# Reshaping a minibinder's interface, change by change

The starting design is a 63-residue helical minibinder that lays its first helix across a methylene-tetrahydrofolate reductase C-terminal-like domain-containing protein.

Target: MIISENKPLEEVLGYLKDFDKLVLVGCNQCAATCKSGGEEEVLKMKETLEGEGKKILGYVMLDPACNLLKSKKDLKALKEETKEADAVLSLACGDGTQTIVKNLKDKPVYPANNTLFIGEVQRVGEYEEACKACGDCELGWTGGICPVTMCAKGLMNGACGGAKNGKCEVNSENDCAWIKIYERLEAIGQLDNLAEIRPPKDYSKQNNPRSLSAKKKKEAAANS

Starting binder: MSLYELYKIKNRSTLLYVVTKYKLEKKAADGSEEYIRLVKELERLYKIFKQSYQQIYIKLANQ

The predicted pose of the binder on its target:
Amino acid sequence: MIISENKPLEEVLGYLKDFDKLVLVGCNQCAATCKSGGEEEVLKMKETLEGEGKKILGYVMLDPACNLLKSKKDLKALKEETKEADAVLSLACGDGTQTIVKNLKDKPVYPANNTLFIGEVQRVGEYEEACKACGDCELGWTGGICPVTMCAKGLMNGACGGAKNGKCEVNSENDCAWIKIYERLEAIGQLDNLAEIRPPKDYSKQNNPRSLSAKKKKEAAANS
Amino acid sequence: MSLYELYKIKNRSTLLYVVTKYKLEKKAADGSEEYIRLVKELERLYKIFKQSYQQIYIKLANQ
């Protein structure tokens, strides 16, 4: 899921300094799960902003914020409040916030959150980065541990040699990814995967804004 | 020996060195046969990866 955290309050108040009447928008998916923008967090932000002299006209929870058509529909619940508002504050991640912006053409929309990473929820309050959205998943040959994400040096063909007590020399709070890959491949009987040199990773799949179209895929397949 | 084969030796020996070192770091220095075996293996792997690095360096310097 997308892990996000609240911006410092002073940054948010800076965005809102010339605005009195606000609408708040949260997200019931990633932001709710990581406790950055669920209903509880939206209601707490409402209380905080009211204490700063703002008038909160209403709030809505999106499910998820990053679904263009569903969010368009769900934002209608606050149509009149949004018309009256000077600005909208989003507690969604950056993806969801941009979707809210697209649905509210002439209304200023500000983020309350920083988007941090694609990660795993270990438990509430414990989140770990697990993916870089590289576009070409390496998990199939490593036994399910990503060297792109989990090795600080991004090494594709084994360890750098610097691990101490099983920890990464770049950041000793992190395990050496390649020790973990080796242990995993040993456990599943696939150490022979490491016999050949993997080519350098092609990072070009990440460089530009990407799109995926089922319609264009169908048209390409019909034409081949 | 080709540069490709030297890199294969370097990659494998460095990874096995790091894994063997980790096994030793978890194990008590108790004089057991397993402890002694891991120490000898670590020394062997260290020599191999150092030699492979040296041979790669020589090969690249001659290109």
């Amino acid at each position: 899921m997308i892990i996000s955290e609240n911006k410092p309050l002073e940054e948010v108040l800076g965005y809102l300094k010339d605005f009195d009447k606000l609408v708040l928008v949260g997200c019931n998916q990633c932001a709710a799960t990581c406790k950055s923008g669920g209903e509880e967090e939206v209601l707490k932000m409402k209380e905080t902003l009211e204490g700063e002299g703002k008038k909160i006209l209403g709030y809505v929870m999106l499910d998820p914020a990053c679904n263009l058509l569903k969010s368009k529909k769900d934002l209608k619940a606050l149509k009149e409040e949004t018309k009256e508002a000077d600005a909208v504050l989003s507690l969604a991640c950056g993806d969801g916030t941009q979707t809210i912006v697209k649905n509210l053409k002439d209304k200023p929309v500000y983020p309350a959150n920083n988007t941090l990473f694609i990660g795993e929820v270990q438990r509430v309050g414990e989140y770990e980065e697990a993916c870089k959205a590289c576009g070409d998943c390496e998990l199939g040959w490593t036994g399910g541990i990503c060297p792109v994400t989990m090795c600080a040096k991004g090494l594709m063909n084994g360890a750098c040699g610097g691990a101490k007590n099983g920890k990464c020399e770049v950041n000793s709070e992190n395990d050496c990814a390649w020790i973990k890959i080796y242990e995993r491949l040993e456990a599943i009987g696939q150490l022979d995967n490491l016999a050949e040199i993997r080519p350098p990773k092609d990072y070009s799949k990440q460089n530009n804004p990407r799109s995926l179209s089922a319609k264009k895929k169908k048209e390409a397949a019909a034409n081949s | 020996m080709s540069l490709y084969e030297l890199y294969k030796i370097k990659n494998r020996s460095t990874l096995l060195y790091v894994v063997t070192k980790y096994k030793l770091e978890k194990k008590a220095a108790d004089g057991s046969e397993e402890y002694i075996r891991l120490v000898k293996e670590l020394e062997r792997l260290y020599k191999i990866f150092k030699q492979s690095y040296q041979q790669i360096y020589i090969k690249l310097a001659n290109q």

At one end of that helix, Tyr4 and Lys8 meet target Glu196 and Ile197, with Lys8 forming a salt bridge. In the middle, Leu15, Leu16, Val18, Val19 and Tyr22 cover a largely hydrophobic patch around target Trp178, Ile179 and Tyr182. Binder Lys21 and Glu25 hydrogen-bond to the backbone of a target loop.

All structures and outcomes here are predictions, and experiments might show otherwise. Each mutant is compared with the parent sequence, meaning the best design so far.

## Tyrosine 7 to arginine, leucine 15 to methionine

Tyr7 grazes target Ile197, while Leu15 rests on target Trp178 and Tyr182. The predicted affinity of this mutant exceeds that of the starting design.

Arg7 settles against Ile197, and Met15 keeps leucine's partners while adding target Gly158 and Ala159, although binder Asn11 loses target Asn157. Methionine's flexible reach may help, but either change could be responsible. Both enter the parent sequence.

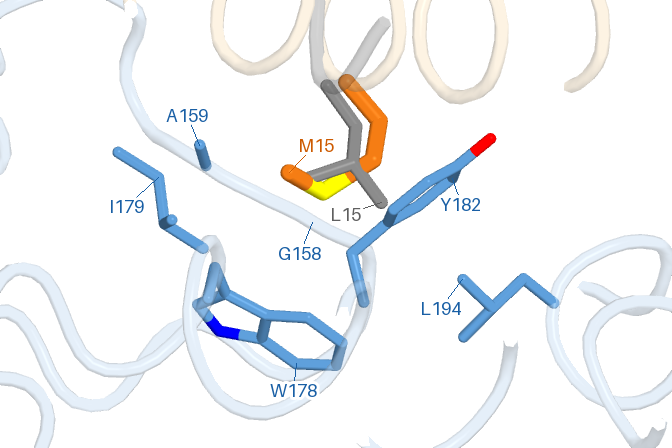
Leucine 15 (gray) to methionine (orange), with target Gly158, Ala159, Trp178 and Tyr182 in blue. Here and below, any dashes link polar atoms that lie close in one sampled model; some don't hold up in repeat predictions, and the text doesn't count them.

## Tyrosine 22 to phenylalanine, glutamate 25 to histidine

Tyr22 touches target Asn165, Gly166 and Ile179. Glu25 lies against target Lys164 and Asn165, hydrogen-bonding to the latter's backbone. Relative to the parent sequence, these changes make the predicted interaction far weaker.

No reliable placement emerges, so disrupted polar contacts along the loop are only a possible cause.

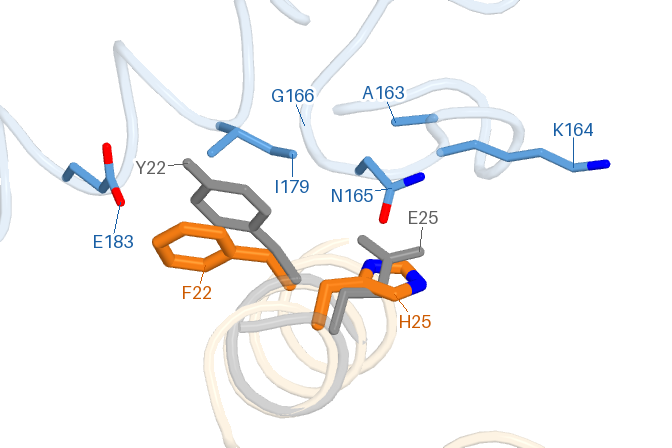
Tyrosine 22 to phenylalanine and glutamate 25 to histidine, overlaid on the parent's pose near target Asn165.

## Valine 18 to phenylalanine, lysine 21 to glutamate

Val18 nestles among target Ala159, Gly161 and Ile179, and Lys21 bonds to the backbone of target Ala163. These changes should make binding much weaker.

The mutant's position is uncertain. Phenylalanine may crowd the site, and glutamate cannot replace lysine as a hydrogen-bond donor.

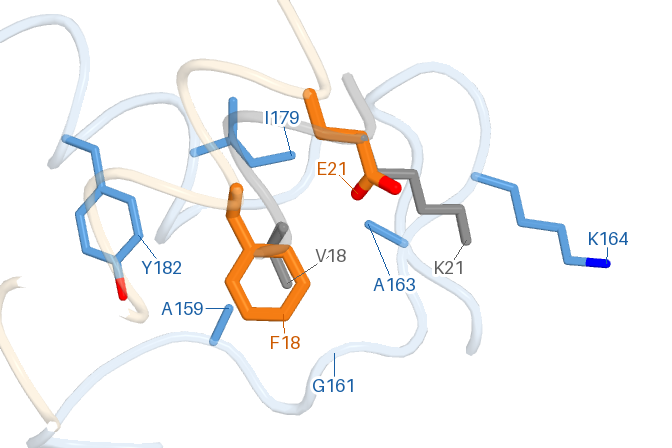
Valine 18 to phenylalanine and lysine 21 to glutamate, near target Ala159, Ala163 and Ile179.

## Methionine 15 to leucine, valine 19 to aspartate

Met15 spans target Gly158, Ala159, Trp178 and Tyr182, and Val19 also leans on Tyr182. This mutant is predicted to bind far worse.

Its contacts cannot be trusted. Since leucine fits in the starting design, the likelier problem is aspartate's charge on a hydrophobic surface.

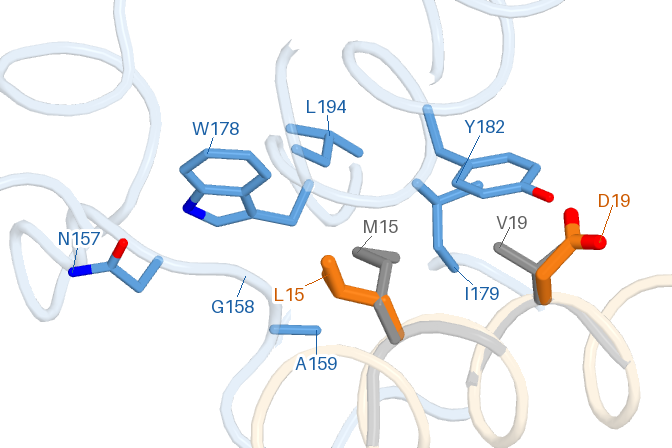
Methionine 15 to leucine and valine 19 to aspartate, overlaid on the parent's pose near target Trp178 and Tyr182.

## Valine 18 to tyrosine, glutamate 25 to alanine

Val18 sits by target Ala159, Gly161 and Ile179, while Glu25 holds target Asn165. The computed affinity trails far behind that of the parent sequence.

No dependable arrangement appears. A ring may again be too bulky at 18, and alanine has no side-chain hydrogen bond to offer.

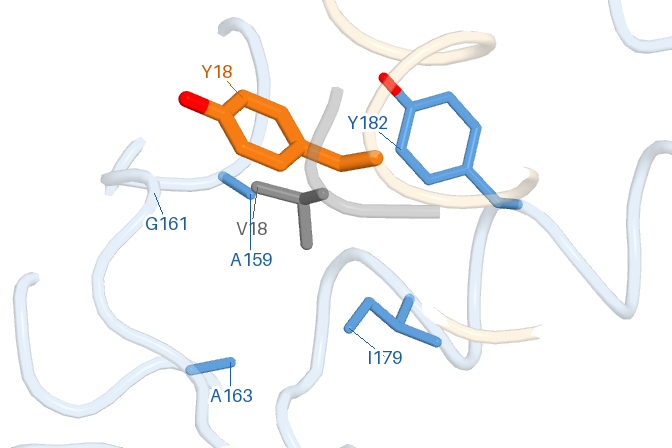
Valine 18 to tyrosine, near target Ala159, Gly161 and Ile179.

## Tyrosine 4 to glutamate, leucine 16 to phenylalanine

Tyr4 covers target Ile197, and Leu16 meets target Tyr182. Together, the changes make the modelled interaction much weaker.

The geometry is unresolved, but glutamate is plausibly a poor partner for isoleucine, and phenylalanine may not fit leucine's space.

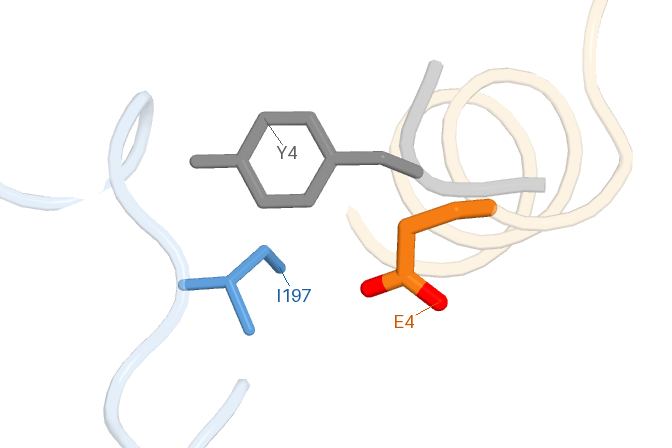
Tyrosine 4 to glutamate, beside target Ile197.

## Tyrosine 4 to aspartate, glutamate 25 to phenylalanine

Tyr4 and Glu25 engage opposite ends of the site, at target Ile197 and Asn165. Replacing them this way should weaken binding greatly.

The binder finds no convincing position, perhaps because both ends lose their hold at once.

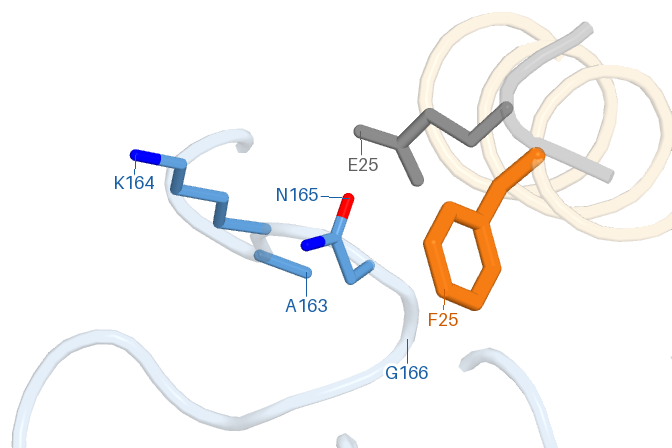
Glutamate 25 to phenylalanine, near target Lys164 and Asn165.

## Leucine 16 to isoleucine, tyrosine 22 to phenylalanine

Leu16 contacts target Tyr182, and Tyr22 contacts target Asn165, Gly166 and Ile179. This mutant is expected to bind worse.

Phe22 keeps the same partners, whereas Ile16 only brushes Tyr182. Looser packing from the altered branching, the missing hydroxyl, or both could explain the decline.

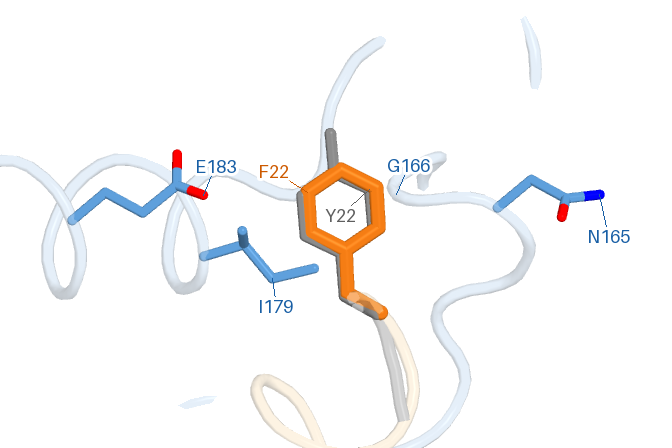
Tyrosine 22 to phenylalanine, near target Asn165, Gly166 and Ile179.

## Lysine 21 to glutamine, glutamate 25 to asparagine

Lys21 and Glu25 bond to the target backbone at Ala163 and Asn165. The mutant's predicted affinity falls far below that of the parent sequence.

Its binding mode is unclear. Both replacements are polar, but they are uncharged and may be too short to reach the loop.

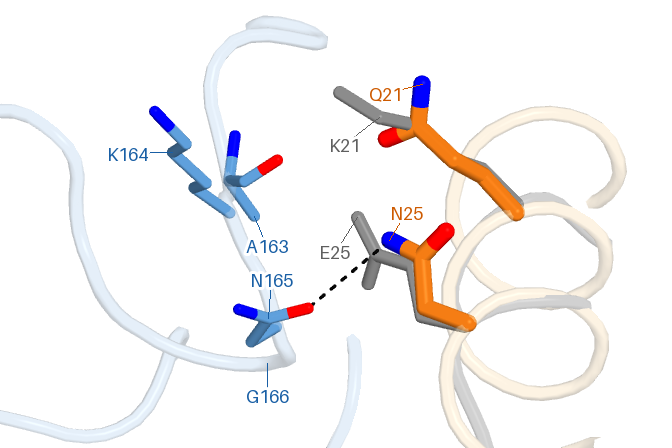
Lysine 21 to glutamine and glutamate 25 to asparagine, near target Ala163 and Asn165.

## Arginine 7 to isoleucine, tyrosine 22 to asparagine

Arg7 lies on target Ile197, while Tyr22 bridges the target loop and Ile179. These changes make the computed interaction weaker.

Ile7 retains Ile197. Asn22 keeps Ile179 and hydrogen-bonds to the backbone of target Gly166, but loses target Asn165. The new bond may not repay the loss of a broad ring.

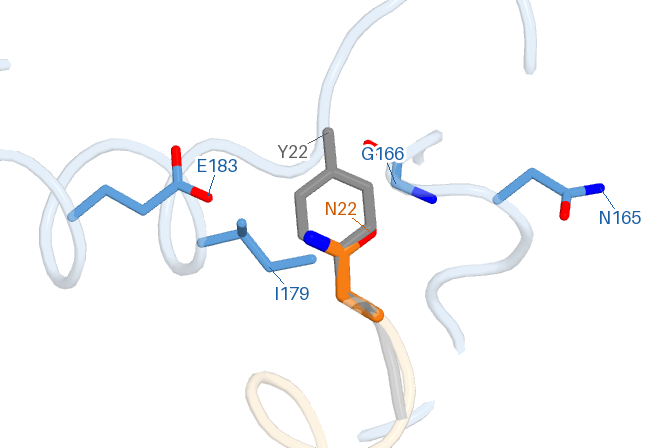
Tyrosine 22 to asparagine, near target Asn165, Gly166 and Ile179.

## Leucine 16 to glutamine, tyrosine 22 to phenylalanine

Leu16 and Tyr22 help cover target Tyr182 and Ile179, respectively. This pair of changes should leave binding far weaker.

No credible complex results. Phe22 fares less badly alongside Ile16, which suggests that position 16 prefers a hydrophobic side chain.

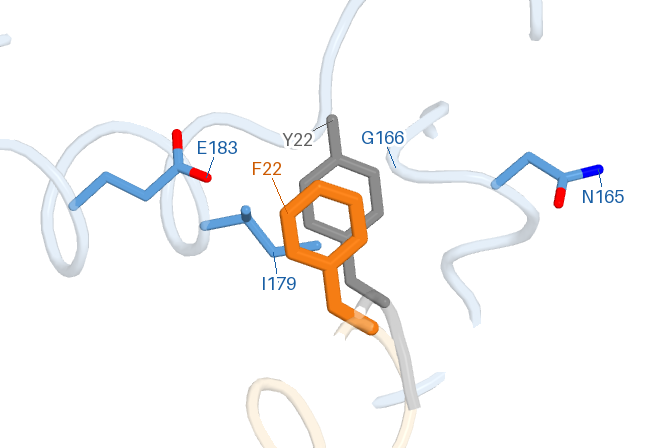
Tyrosine 22 to phenylalanine, beside target Gly166 and Ile179.

## Tyrosine 22 to glutamine, glutamate 25 to isoleucine

Tyr22 and Glu25 both touch target Asn165. The mutant is modelled as binding much worse.

Its placement is doubtful, possibly because the loop loses an aromatic partner and a hydrogen bond together.

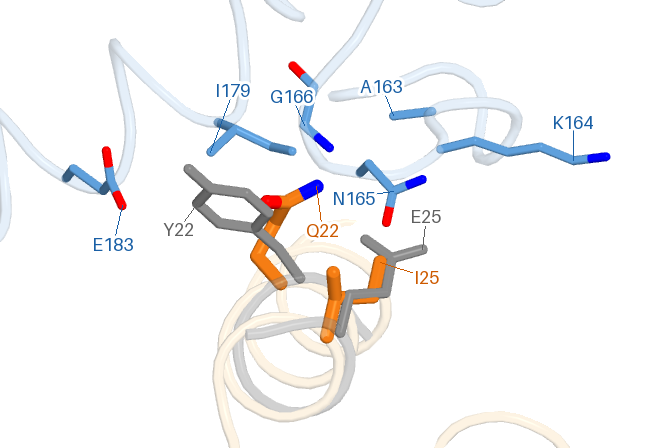
Tyrosine 22 to glutamine and glutamate 25 to isoleucine, overlaid on the parent's pose near target Asn165 and Ile179.

## Valine 18 to threonine, glutamate 43 to lysine

Val18 touches target Ala159, Gly161 and Ile179. Glu43, on the binder's second helix, has no lasting target contact. The predicted affinity surpasses that of the parent sequence.

Thr18, similar to valine in size, keeps Ala159 and Ile179 but drops Gly161, and Lys43 gains no steady partner on the target. These contacts do not explain the gain. Both changes carry forward.

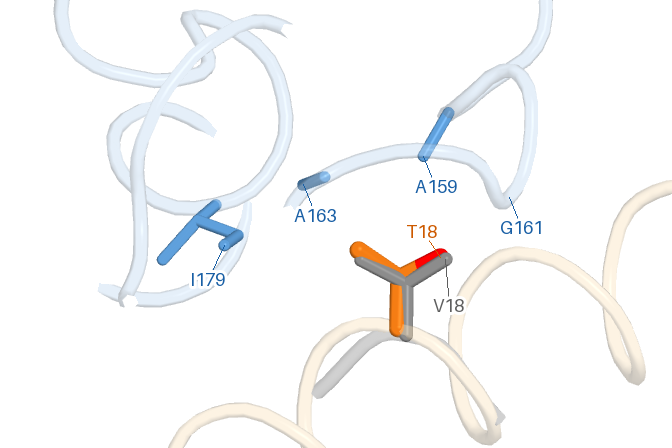
Valine 18 to threonine, near target Ala159, Gly161 and Ile179.

## Leucine 42 to valine, phenylalanine 49 to tryptophan

Neither of these second-helix residues consistently touches the target. Relative to the parent sequence, the changes make the predicted interaction stronger.

Trp49 now reaches target Gly161, Val42 still lacks a steady contact, and binder Glu25 loses target Lys164. Glycine leaves backbone exposed for a large ring to cover, which may help, though Val42 could also contribute. Both changes are kept.

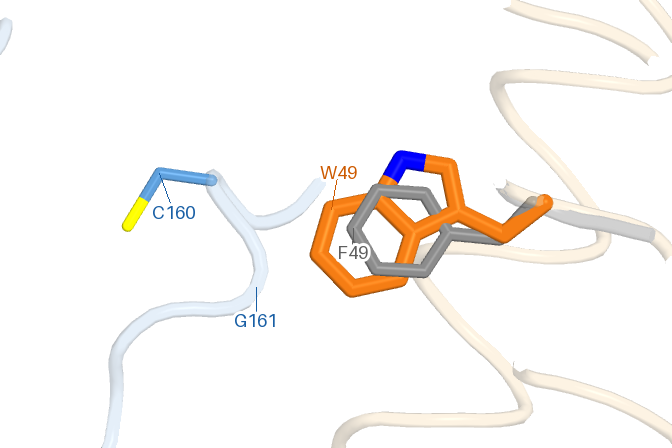
Phenylalanine 49 to tryptophan, near target Cys160 and Gly161.

## Tyrosine 17 to arginine, glutamate 25 to valine

Tyr17 skims target Gly161, and Glu25 still bonds to target Asn165. These changes should weaken binding sharply.

The complex cannot be placed with confidence. Valine's inability to make that bond is a plausible cause, although arginine may share the blame.

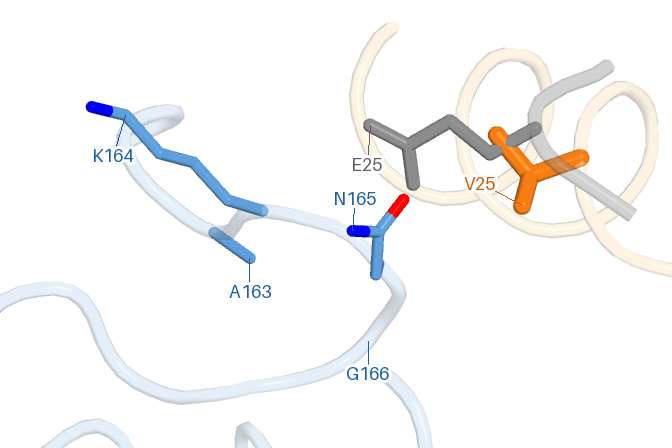
Glutamate 25 to valine, near target Lys164 and Asn165.

## The resulting design and the target's preferences

The best design carries Arg7, Met15, Thr18, Val42, Lys43 and Trp49. It is predicted to bind far better than the start, with a confidently modelled interface.

Final binder: MSLYELRKIKNRSTMLYTVTKYKLEKKAADGSEEYIRLVKEVKRLYKIWKQSYQQIYIKLANQ

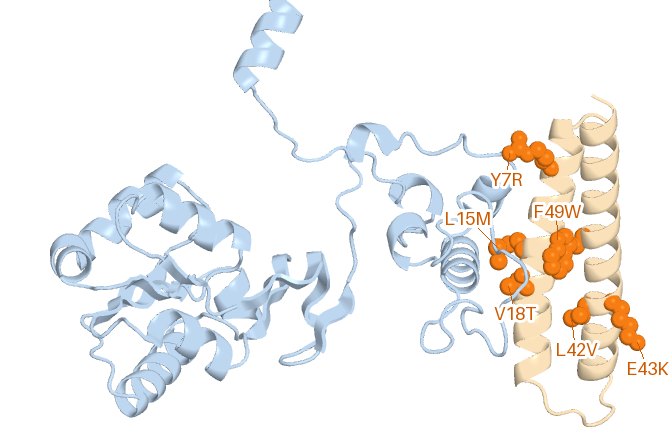
The final complex, with the target pale blue, the binder pale orange and changed side chains as orange spheres.

Because the changes come in pairs, preferences at single positions are inferences. The predictions favor a hydrophobic center of Met15, Leu16 and Val19 over target Trp178, Ile179 and Tyr182, with a compact side chain at 18. On one side, Tyr4, Arg7 and Lys8 cover target Ile197, and Lys8 pairs with target Glu196. On the other, the target loop takes backbone hydrogen bonds from long, charged Lys21 and Glu25, and aromatic cover from Tyr22 and Trp49.

The predictions argue against rings at 18, acidic residues at 4, 19 or 21, and the replacements tried for Leu16, Tyr22 and Glu25, even seemingly conservative ones.